Interviewer: The starting design is an antibody Fv against a MerR transcriptional regulator from Azospirillaceae, possibly just one domain of it.

The target sequence is: MPDGAPVTAVEETYTISQLAEAFELTPRTIRYYEDEGLLTPRREGQQRVYTHRDWARLKLIMRGKRLGFTIAGIKDFLDLYEVGDAQVPQMRFLLKSARDRITTLEQQLRDVQQTLVDLKDIESLVVDHLAKKGALDV

The starting design is: VH: QVQLVQSGAEVKKPGSSVKVSCKASGYTFTDHDLNWVRQAPGQGLEWMGEIAPELDEIYYNEKFKAKATITADKSTSTAYMELSSLRSEDTAVYYCARDNNKRPGGMAYWGQGTTVTVSS VL: DIQMTQSPSSLSASVGDRVTITCRASQDIDDLLNWYQQKPGKAPKLLIYYADRLASGVPSRFSGSGSGTDFTFTISSLQPEDIATYFCQQDYDDTLTFGGGTKVEIK

The two are predicted to dock like this:
């Protein structure tokens, strides 16, 4: 959204360092998101000027990363906000992505649980063998 | 606690290559960028490049792009820098350095440095 | 590339003196400037980030200021342990660059 489009109150703006600090990101990561089209800051001279819209987009990027989405998936989600009836398509995309991630995490959980069982079995065998060999040199 | 442990000193002949390693521990390797910085004897600091594992990107100082190849092995939390076609002016201490905690600016964690000496 | 011009290249001062080092960028870099301390045989240590932010565990006698092209690093009261070389470094561009360094010695 162009900086001048909503001429109402004083628009809150941010520098790249303010954004980086607030989101705990490096300036390189913020520049990368700009290069990938996820952020489109205004330029005033050579300085990058970020608006509340940019802040909101960065919040959505960080949420998507916490949920395990790829940058490409996040970009597709953000682009849906820019297309007509975006809320329904964005919700459908998010639902599918969330279901896929849930399935992956559930399988990882089962694998970890099985590994734990296997390791406990190994532990029992080792303890038993040490006891039988009289390794009581405590 | 964050640690960056680099491979040991190297003495190399001109025309050969060297691969310096930087083993990271105490944090999630893919959450932070690793930089490579060199310092020739009695000289200042020069940034050579950066690997950003989270972004799957590698950035080079154009001055060193033909000299250095930066890689990482995420499974061992180890970054590497290979220097090719070594010459005497490549003699320097080479550091790896990680960005700050909670990602404010600057390189807050540094390896101990790897001295590379190129001589006949 | 963004050129970082640091001055002076060296200085001598007495314990307790105020020390000032300047760094000038060849273009506007916002406040994306960091300061490092390096002692002989050791890796650099981050002191200041984003021009004026004190890094964790750094004594309050160290400070920084500036934005745009002109930056200043100050030690309010020089201590013997502050003998070192100090570097500025910009993080505005994809290619990071350091100043040439300022060697600080005790008279």
């Amino acid at each position: 959204m162009p900086d001048g489009a909503p001429v109402t109150a004083v628009e809150e703006t941010y520098t790249i360092s303010q954004l980086a600090e607030a989101f705990e990101l490096t300036p390189r990561t913020i520049r990368y998101y700009e290069d990938e089209g996820l952020l489109t800051p205004r330029r005033e001279g050579q300085q990058r000027v970020y608006t509340h819209r940019d802040w909101a987009r960065l919040k959505l990027i960080m949420r998507g990363k916490r949920l395990g989405f790829t940058i490409a998936g996040i970009k597709d989600f953000l682009d849906l906000y820019e297309v007509g009836d975006a809320q329904v398509p964005q919700m459908r995309f998010l639902l599918k992505s969330a279901r896929d991630r849930i399935t992956t995490l559930e399988q990882q959980l089962r694998d970890v649980q099985q590994t734990l069982v296997d390791l406990k079995d190994i532990e029992s065998l080792v303890v038993d063998h040490l006891a039988k060999k009289g390794a009581l040199d405590v | 606690q964050v640690q960056l442990v680099q491979s040991g000193a190297e003495v190399k002949k001109p025309g050969s290559s060297v691969k310096v390693s930087c083993k990271a521990s105490g944090y999630t390797f893919t959450d932070h960028d690793l930089n490579w910085v060199r310092q020739a004897p009695g000289q200042g600091l020069e940034w050579m490049g950066e690997i950003a594992p989270e972004l799957d990107e590698i950035y080079y100082n154009e001055k060193f792009k033909a000299k250095a190849t930066i890689t990482a092995d995420k499974s061992t939390s180890t970054a590497y820098m290979e220097l090719s076609s070594l010459r005497s002016e490549d003699t320097a201490v080479y550091y790896c350095a990680r960005d700050n905690n909670k990602r404010p600016g600057g390189m807050a964690y540094w390896g101990q440095g790897t001295t590379v000496t190129v001589s006949s | 590339d963004i050129q970082m011009t640091q001055s002076p290249s060296s200085l001598s001062a007495s314990v307790g003196d105020r020390v000032t080092i300047t760094c000038r960028a060849s273009q506007d870099i916002d406040d994306l400037l960091n300061w490092y301390q390096q002692k002989p045989g050791k890796a650099p240590k981050l002191l200041i980030y984003y021009a004026d932010r004190l890094a964790s565990g750094v004594p309050s006698r160290f400070s920084g200021s500036g934005s745009g092209t002109d930056f200043t690093f100050t030690i309010s009261s020089l201590q013997p342990e502050d003998i070192a070389t100090y570097f500025c470094q910009q993080d505005y561009d994809d290619t990071l660059t350091f100043g040439g360094g300022t060697k600080v010695e005790i008279k």

How does it sit?

Designer: All structures and outcomes here come from a prediction model and its interface score, with no laboratory measurement behind them. H: and L: mark the heavy and light chains, each numbered sequentially, and target residues have no prefix.

CDR-H2 lies against the helical residues R28, T29 and Y32, with salt bridges from H:E50 to R28 and H:E54 to K65. CDR-L3 gathers acidic side chains and backbone hydrogen bonds around R28 and R31. CDR-L1 reaches S17, Q46 and Q47, while CDR-H3 touches E24 and T26.

Interviewer: What does H:L55Y do in CDR-H2?

Designer: It scores far below the start, which remains the baseline. The leucine packs on T29 and Y32. Tyrosine is bulkier and more polar, but the variant has no reliable pose, so the cause is unclear.

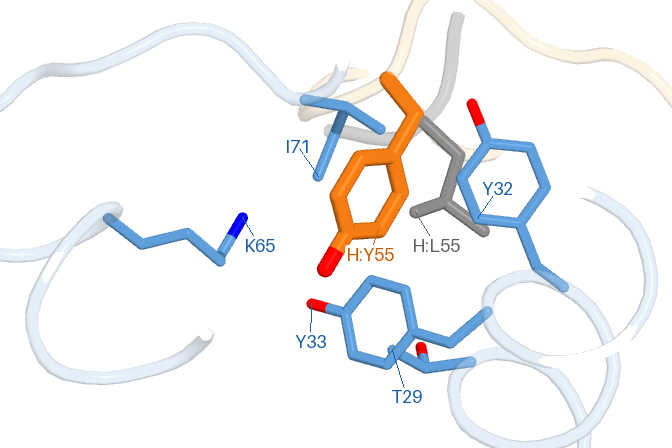
H:L55Y is laid onto the earlier pose near T29, Y32 and K65, with the old side chain gray, the new one orange and target residues blue. In every panel, a dashed line is a polar contact in that particular model; the text goes by what most predictions agree on, which may be fewer bonds.

Interviewer: And H:K102H/L:D91R/L:D93N?

Designer: Far inferior by the score, with no dependable pose. In the baseline, H:K102 rests on E24, and both aspartates hydrogen-bond to R31 through their backbones. L:D91 also forms a salt bridge with it. Arginine there may repel R31, though this trial cannot separate the substitutions.

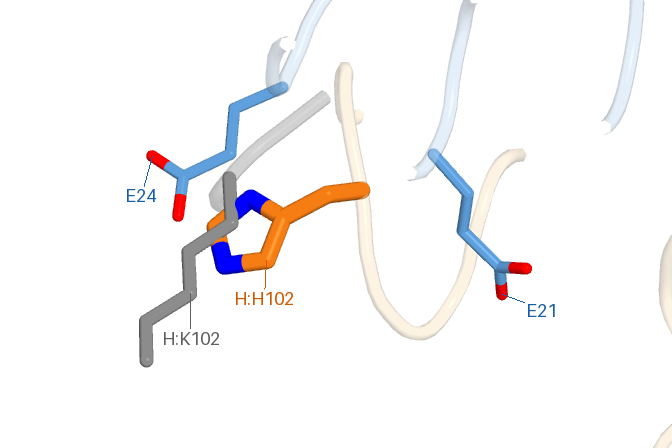
H:K102H is shown with E21 and E24.

Interviewer: What about L:Y92R/L:D94K in CDR-L3?

Designer: The pair falls far below the baseline. L:Y92 normally hydrogen-bonds to R31 and the Q46 backbone, and L:D94 forms salt bridges with R28 and R31. The new pose is uncertain, but adding positive charge beside those arginines plausibly causes repulsion.

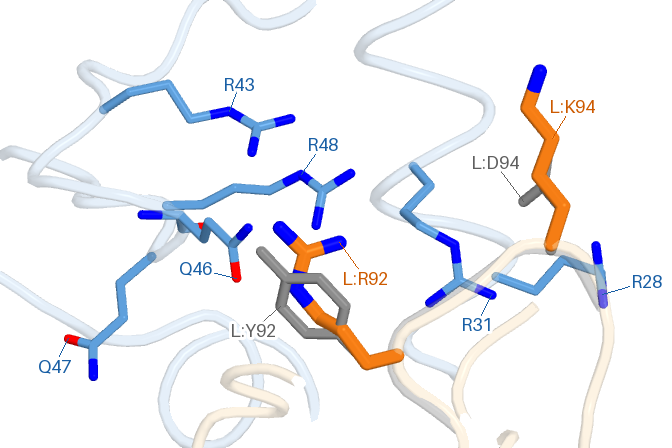
L:Y92R/L:D94K is laid onto the earlier pose near R28, R31 and Q46.

Interviewer: How does H:L55Y/H:E57K fare?

Designer: It is superior by the score and becomes the baseline. H:Y55 keeps the leucine's packing on Y32, trades T29 for I71, and hydrogen-bonds to Y33 and K65. H:K57 packs on Y32 as the glutamate does, while L:D30 stops packing on Q47.

Since the tyrosine alone does so badly, its benefit here depends on H:E57K. Perhaps removing an acid suits a helix carrying D35 and E36, although no new salt bridge appears.

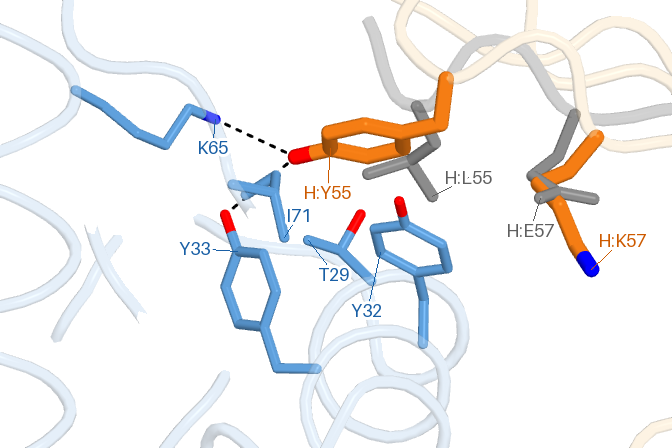
H:L55Y/H:E57K is shown with Y32, Y33, K65 and I71.

Interviewer: What happens with H:Y55F/H:R103K?

Designer: The score is about level, so the baseline stays. Phenylalanine gives up the hydrogen bonds and I71, packing on T29, Y32 and Y33. Neither residue at H:103 has a lasting target contact. The tyrosine hydroxyl therefore looks dispensable.

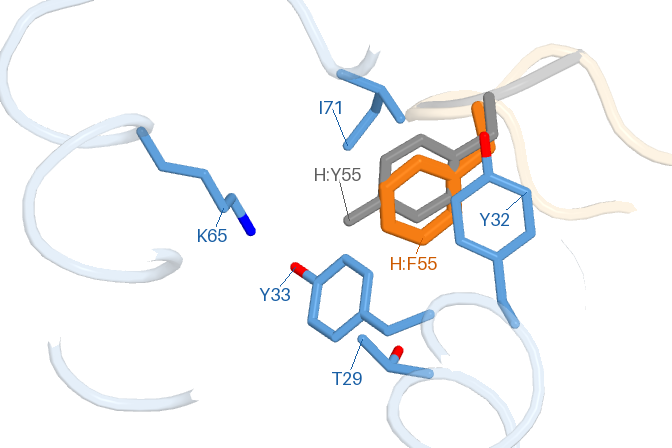
H:Y55F is shown with T29, Y32, Y33, K65 and I71.

Interviewer: And H:E50P/H:K57E/H:P104A?

Designer: That scores far below the baseline and yields no trustworthy pose. It removes the acid paired with R28, changes a proline that grazes L25, and restores glutamate beside H:Y55, a pairing that does poorly in the first trial. Proline at H:50 could also distort the backbone. Any of these may contribute.

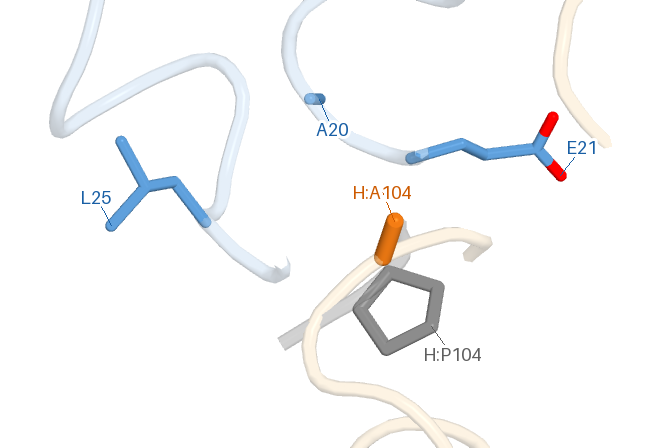
H:P104A is shown with A20, E21 and L25.

Interviewer: What does H:R103N do on its own?

Designer: It roughly ties with the baseline. The arginine has no stable contact, and asparagine only brushes E21. Neighbouring H:P104 gains packing on L25 and T26, to no evident benefit.

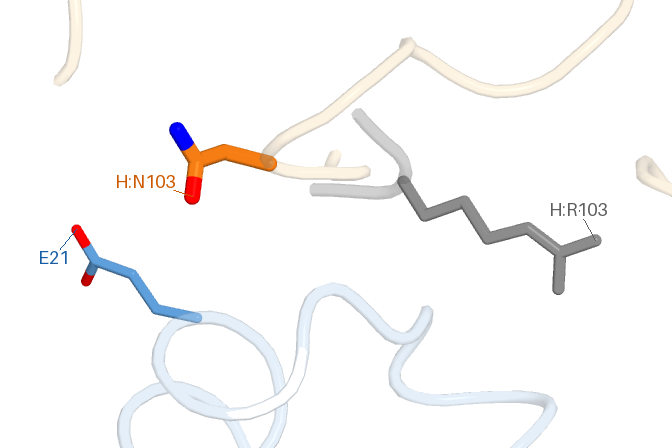
H:R103N is shown near E21, with the old binder laid onto the new pose.

Interviewer: And H:R103H?

Designer: Again, essentially no change. Histidine holds the target no more steadily than arginine, suggesting that a full positive charge matters little here.

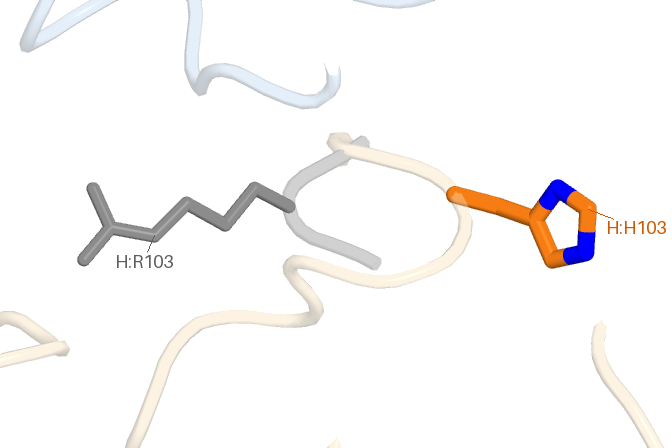
H:R103H is shown with the old binder laid onto the new pose and no target residue close enough to draw.

Interviewer: And H:R103P?

Designer: Proline scores above the baseline and is carried forward. It makes no steady contact either, though L:D91 gains packing on P27. Proline restricts the backbone as lysine, asparagine and histidine cannot, so my inference is that it helps hold CDR-H3 in a suitable shape.

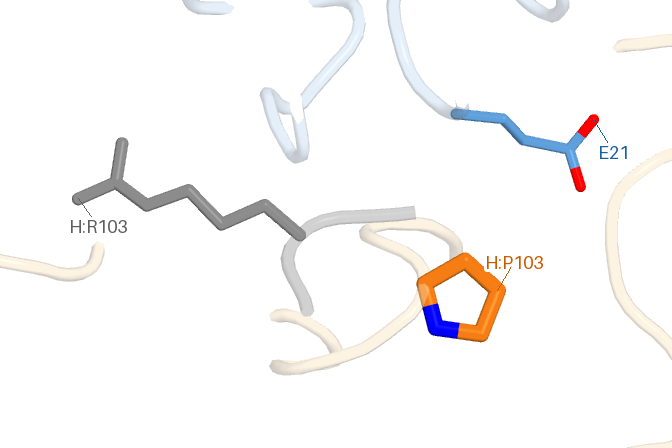
H:R103P is shown near E21, with the old binder laid onto the new pose.

Interviewer: What comes of H:H32Y/H:A52L/L:D31K?

Designer: The result is comparable to the baseline, and none is kept. H:32 stays off the target. Leucine at H:52 reaches R28 and Y32, which alanine does not, while lysine at L:31 swaps a hydrogen bond with S17 for a glancing touch. Elsewhere, H:Y59 gains a hydrogen bond to D35, L:D30 gains bonds to T15 and S17, and H:K102 loses E24. Gains and losses may cancel.

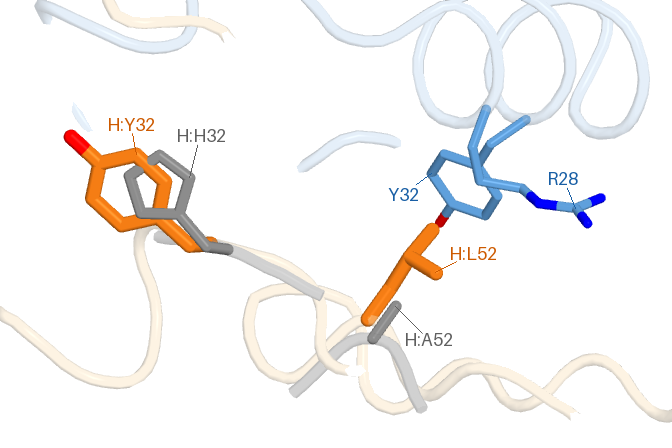
H:A52L/H:H32Y is shown with the target's R28 and Y32.

Interviewer: How about L:D28F/L:D30Y/L:Y92L?

Designer: By the score, it is far inferior. Both aspartates hydrogen-bond to Q47, whereas their aromatic replacements pack on it, with L:Y30 also bonding to the R48 backbone. L:L92 keeps the backbone bond to R31 but loses the tyrosine's bonds to the Q46 and R48 backbone. L:D91 also loses P27 and its R31 salt bridge. Packing seems a poor exchange for polar contacts here, though no single substitution can be blamed.

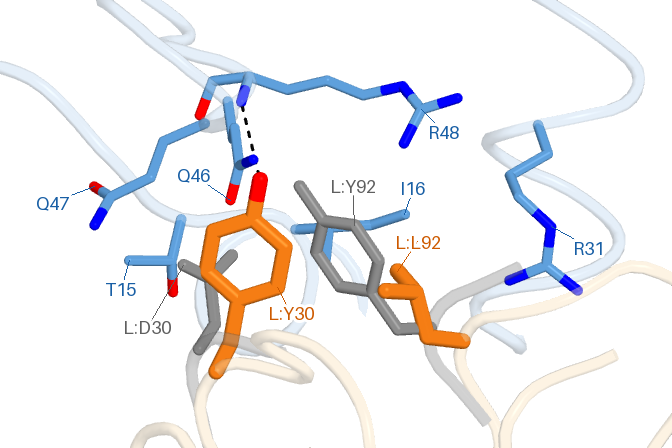
L:Y92L/L:D30Y is shown with R31, Q46, Q47 and R48.

Interviewer: And H:A52L/L:D30E/L:T95P?

Designer: This combination is superior by the score and becomes the baseline. H:L52 again fills the space against R28 and Y32. L:E30, longer than aspartate, leaves Q47 and hydrogen-bonds to T15, S17 and the backbone of I16 and S17. That suits a helix start, where exposed amides welcome a carboxylate. L:95 has no steady contact before or after, although proline might stiffen CDR-L3.

H:Y59 bonds to D35, L:Q27 bonds to Q46, and L:Y92 replaces L:L32 against I16. The H:K102 salt bridge and L:D91 packing on P27 disappear. The credit belongs to the set, especially as H:A52L brings no net gain in its earlier combination.

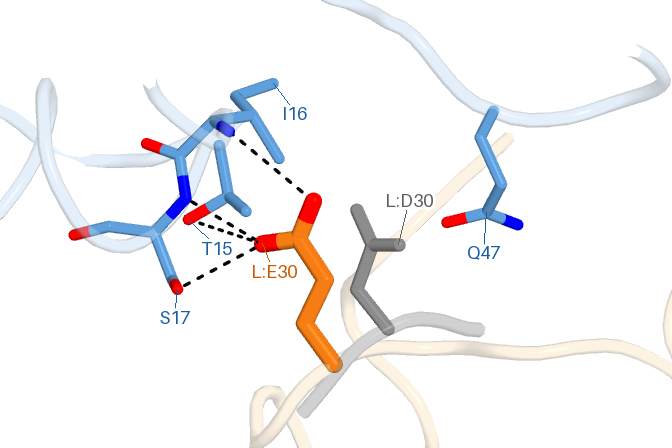
L:D30E is shown with T15, I16, S17 and Q47.

Interviewer: What about H:H32Y/H:A108G?

Designer: The score hardly moves, and the baseline stands. Neither position engages the target with either residue. H:P104 gains packing on E24 and T26, again without reward.

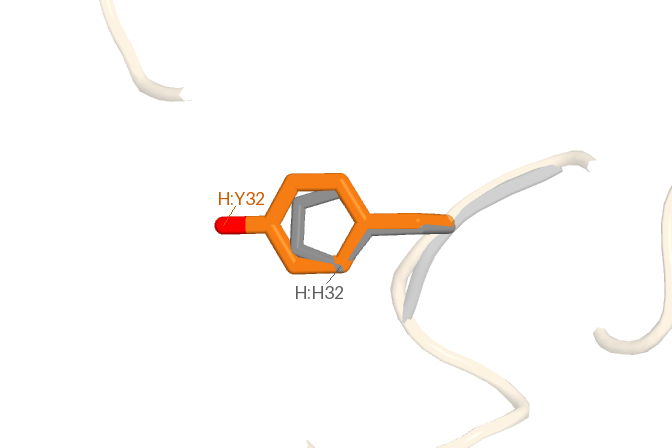
H:H32Y is shown with no target residue close enough to draw.

Interviewer: And H:Y59F/H:D99L/L:D93L?

Designer: It scores below the baseline. Without the hydroxyl, H:F59 loses the hydrogen bond to D35 and packs on R28 and Y32. Leucine at L:93 gives up a salt bridge to R48, only skimming it and R31, and L:Y92 loses a backbone bond to R48. H:L99 packs more fully on T26 than the aspartate, and H:P104 joins it. The added packing probably fails to repay the lost polar contacts.

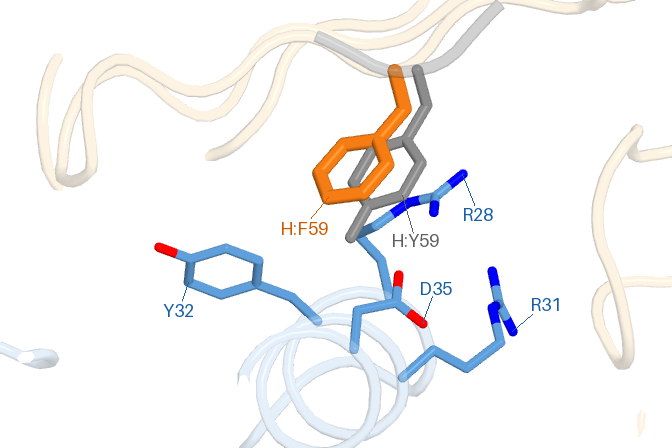
H:Y59F is shown with R28, R31, Y32 and D35.

Interviewer: What does H:K102R/L:R53S/L:D91G do?

Designer: It comes out about even and is not adopted. A faint touch on E24 goes, as do the L:R53 salt bridge to E21 and a backbone bond from L:Y92 to R48. Glycine at L:91 retains the backbone bond to R31, which needs no side chain. The E21 and E24 contacts thus seem expendable, and L:91 need not be acidic in this setting.

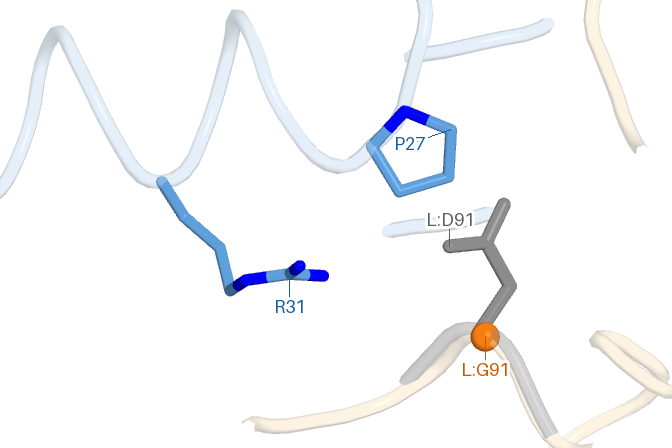
L:D91G is shown with P27 and R31.

Interviewer: And H:E54Q/H:Y55V/H:K57H?

Designer: There is little difference by the score, so the baseline holds. Glutamine reduces the K65 salt bridge to a light touch. Valine loses I71 and the hydrogen bonds to Y33 and K65, but both it and histidine keep packing on Y32. H:Y59 now packs there too, and L:D91 regains its R31 salt bridge, perhaps compensating. Covering Y32 may matter more than holding K65.

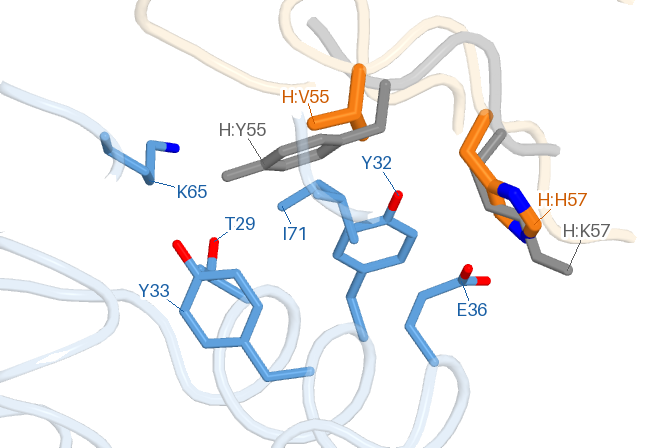
H:Y55V/H:K57H is shown with Y32, Y33, E36, K65 and I71.

Interviewer: Which design is best overall?

Designer: The one carrying H:A52L/H:L55Y/H:E57K/H:R103P/L:D30E/L:T95P. It scores far above the start and has a confidently predicted interface.

Its sequence is: VH: QVQLVQSGAEVKKPGSSVKVSCKASGYTFTDHDLNWVRQAPGQGLEWMGEILPEYDKIYYNEKFKAKATITADKSTSTAYMELSSLRSEDTAVYYCARDNNKPPGGMAYWGQGTTVTVSS VL: DIQMTQSPSSLSASVGDRVTITCRASQDIEDLLNWYQQKPGKAPKLLIYYADRLASGVPSRFSGSGSGTDFTFTISSLQPEDIATYFCQQDYDDPLTFGGGTKVEIK

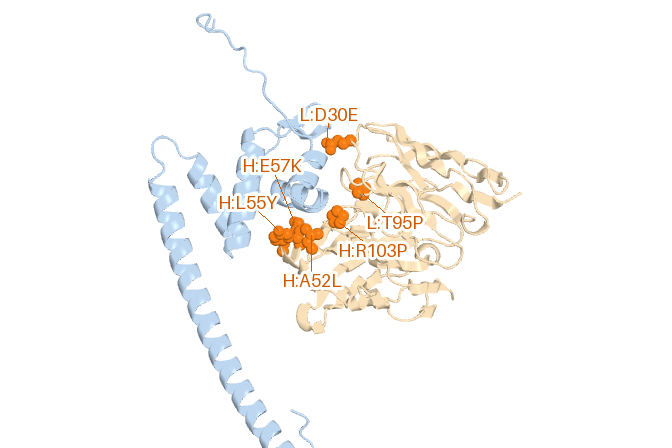
The final complex shows the target in pale blue, the binder in pale orange, and side chains that differ from the start as orange spheres.

Interviewer: What does this target want from a binder?

Designer: The predictions favor acids facing its arginines: H:E50 at R28, L:D94 at R28 and R31, and L:D93 at R48. They favor packing around Y32 from leucine at H:52 and from H:55 and H:57, where several side chains serve. The best design also places glutamate at L:30 against T15 to S17, L:D28 and L:Y92 along Q47 and R48, and the H:Y59 hydroxyl at D35. Most of this evidence comes from combined substitutions. Proline at H:103 helps on its own, apparently through loop shape, while contacts with E21, E24 and K65 look optional.

The predictions argue against positive charge in CDR-L3 near R28 and R31, glutamate at H:57 alongside H:Y55, and trading the polar contacts at D35, Q47 and R48 for hydrophobic packing.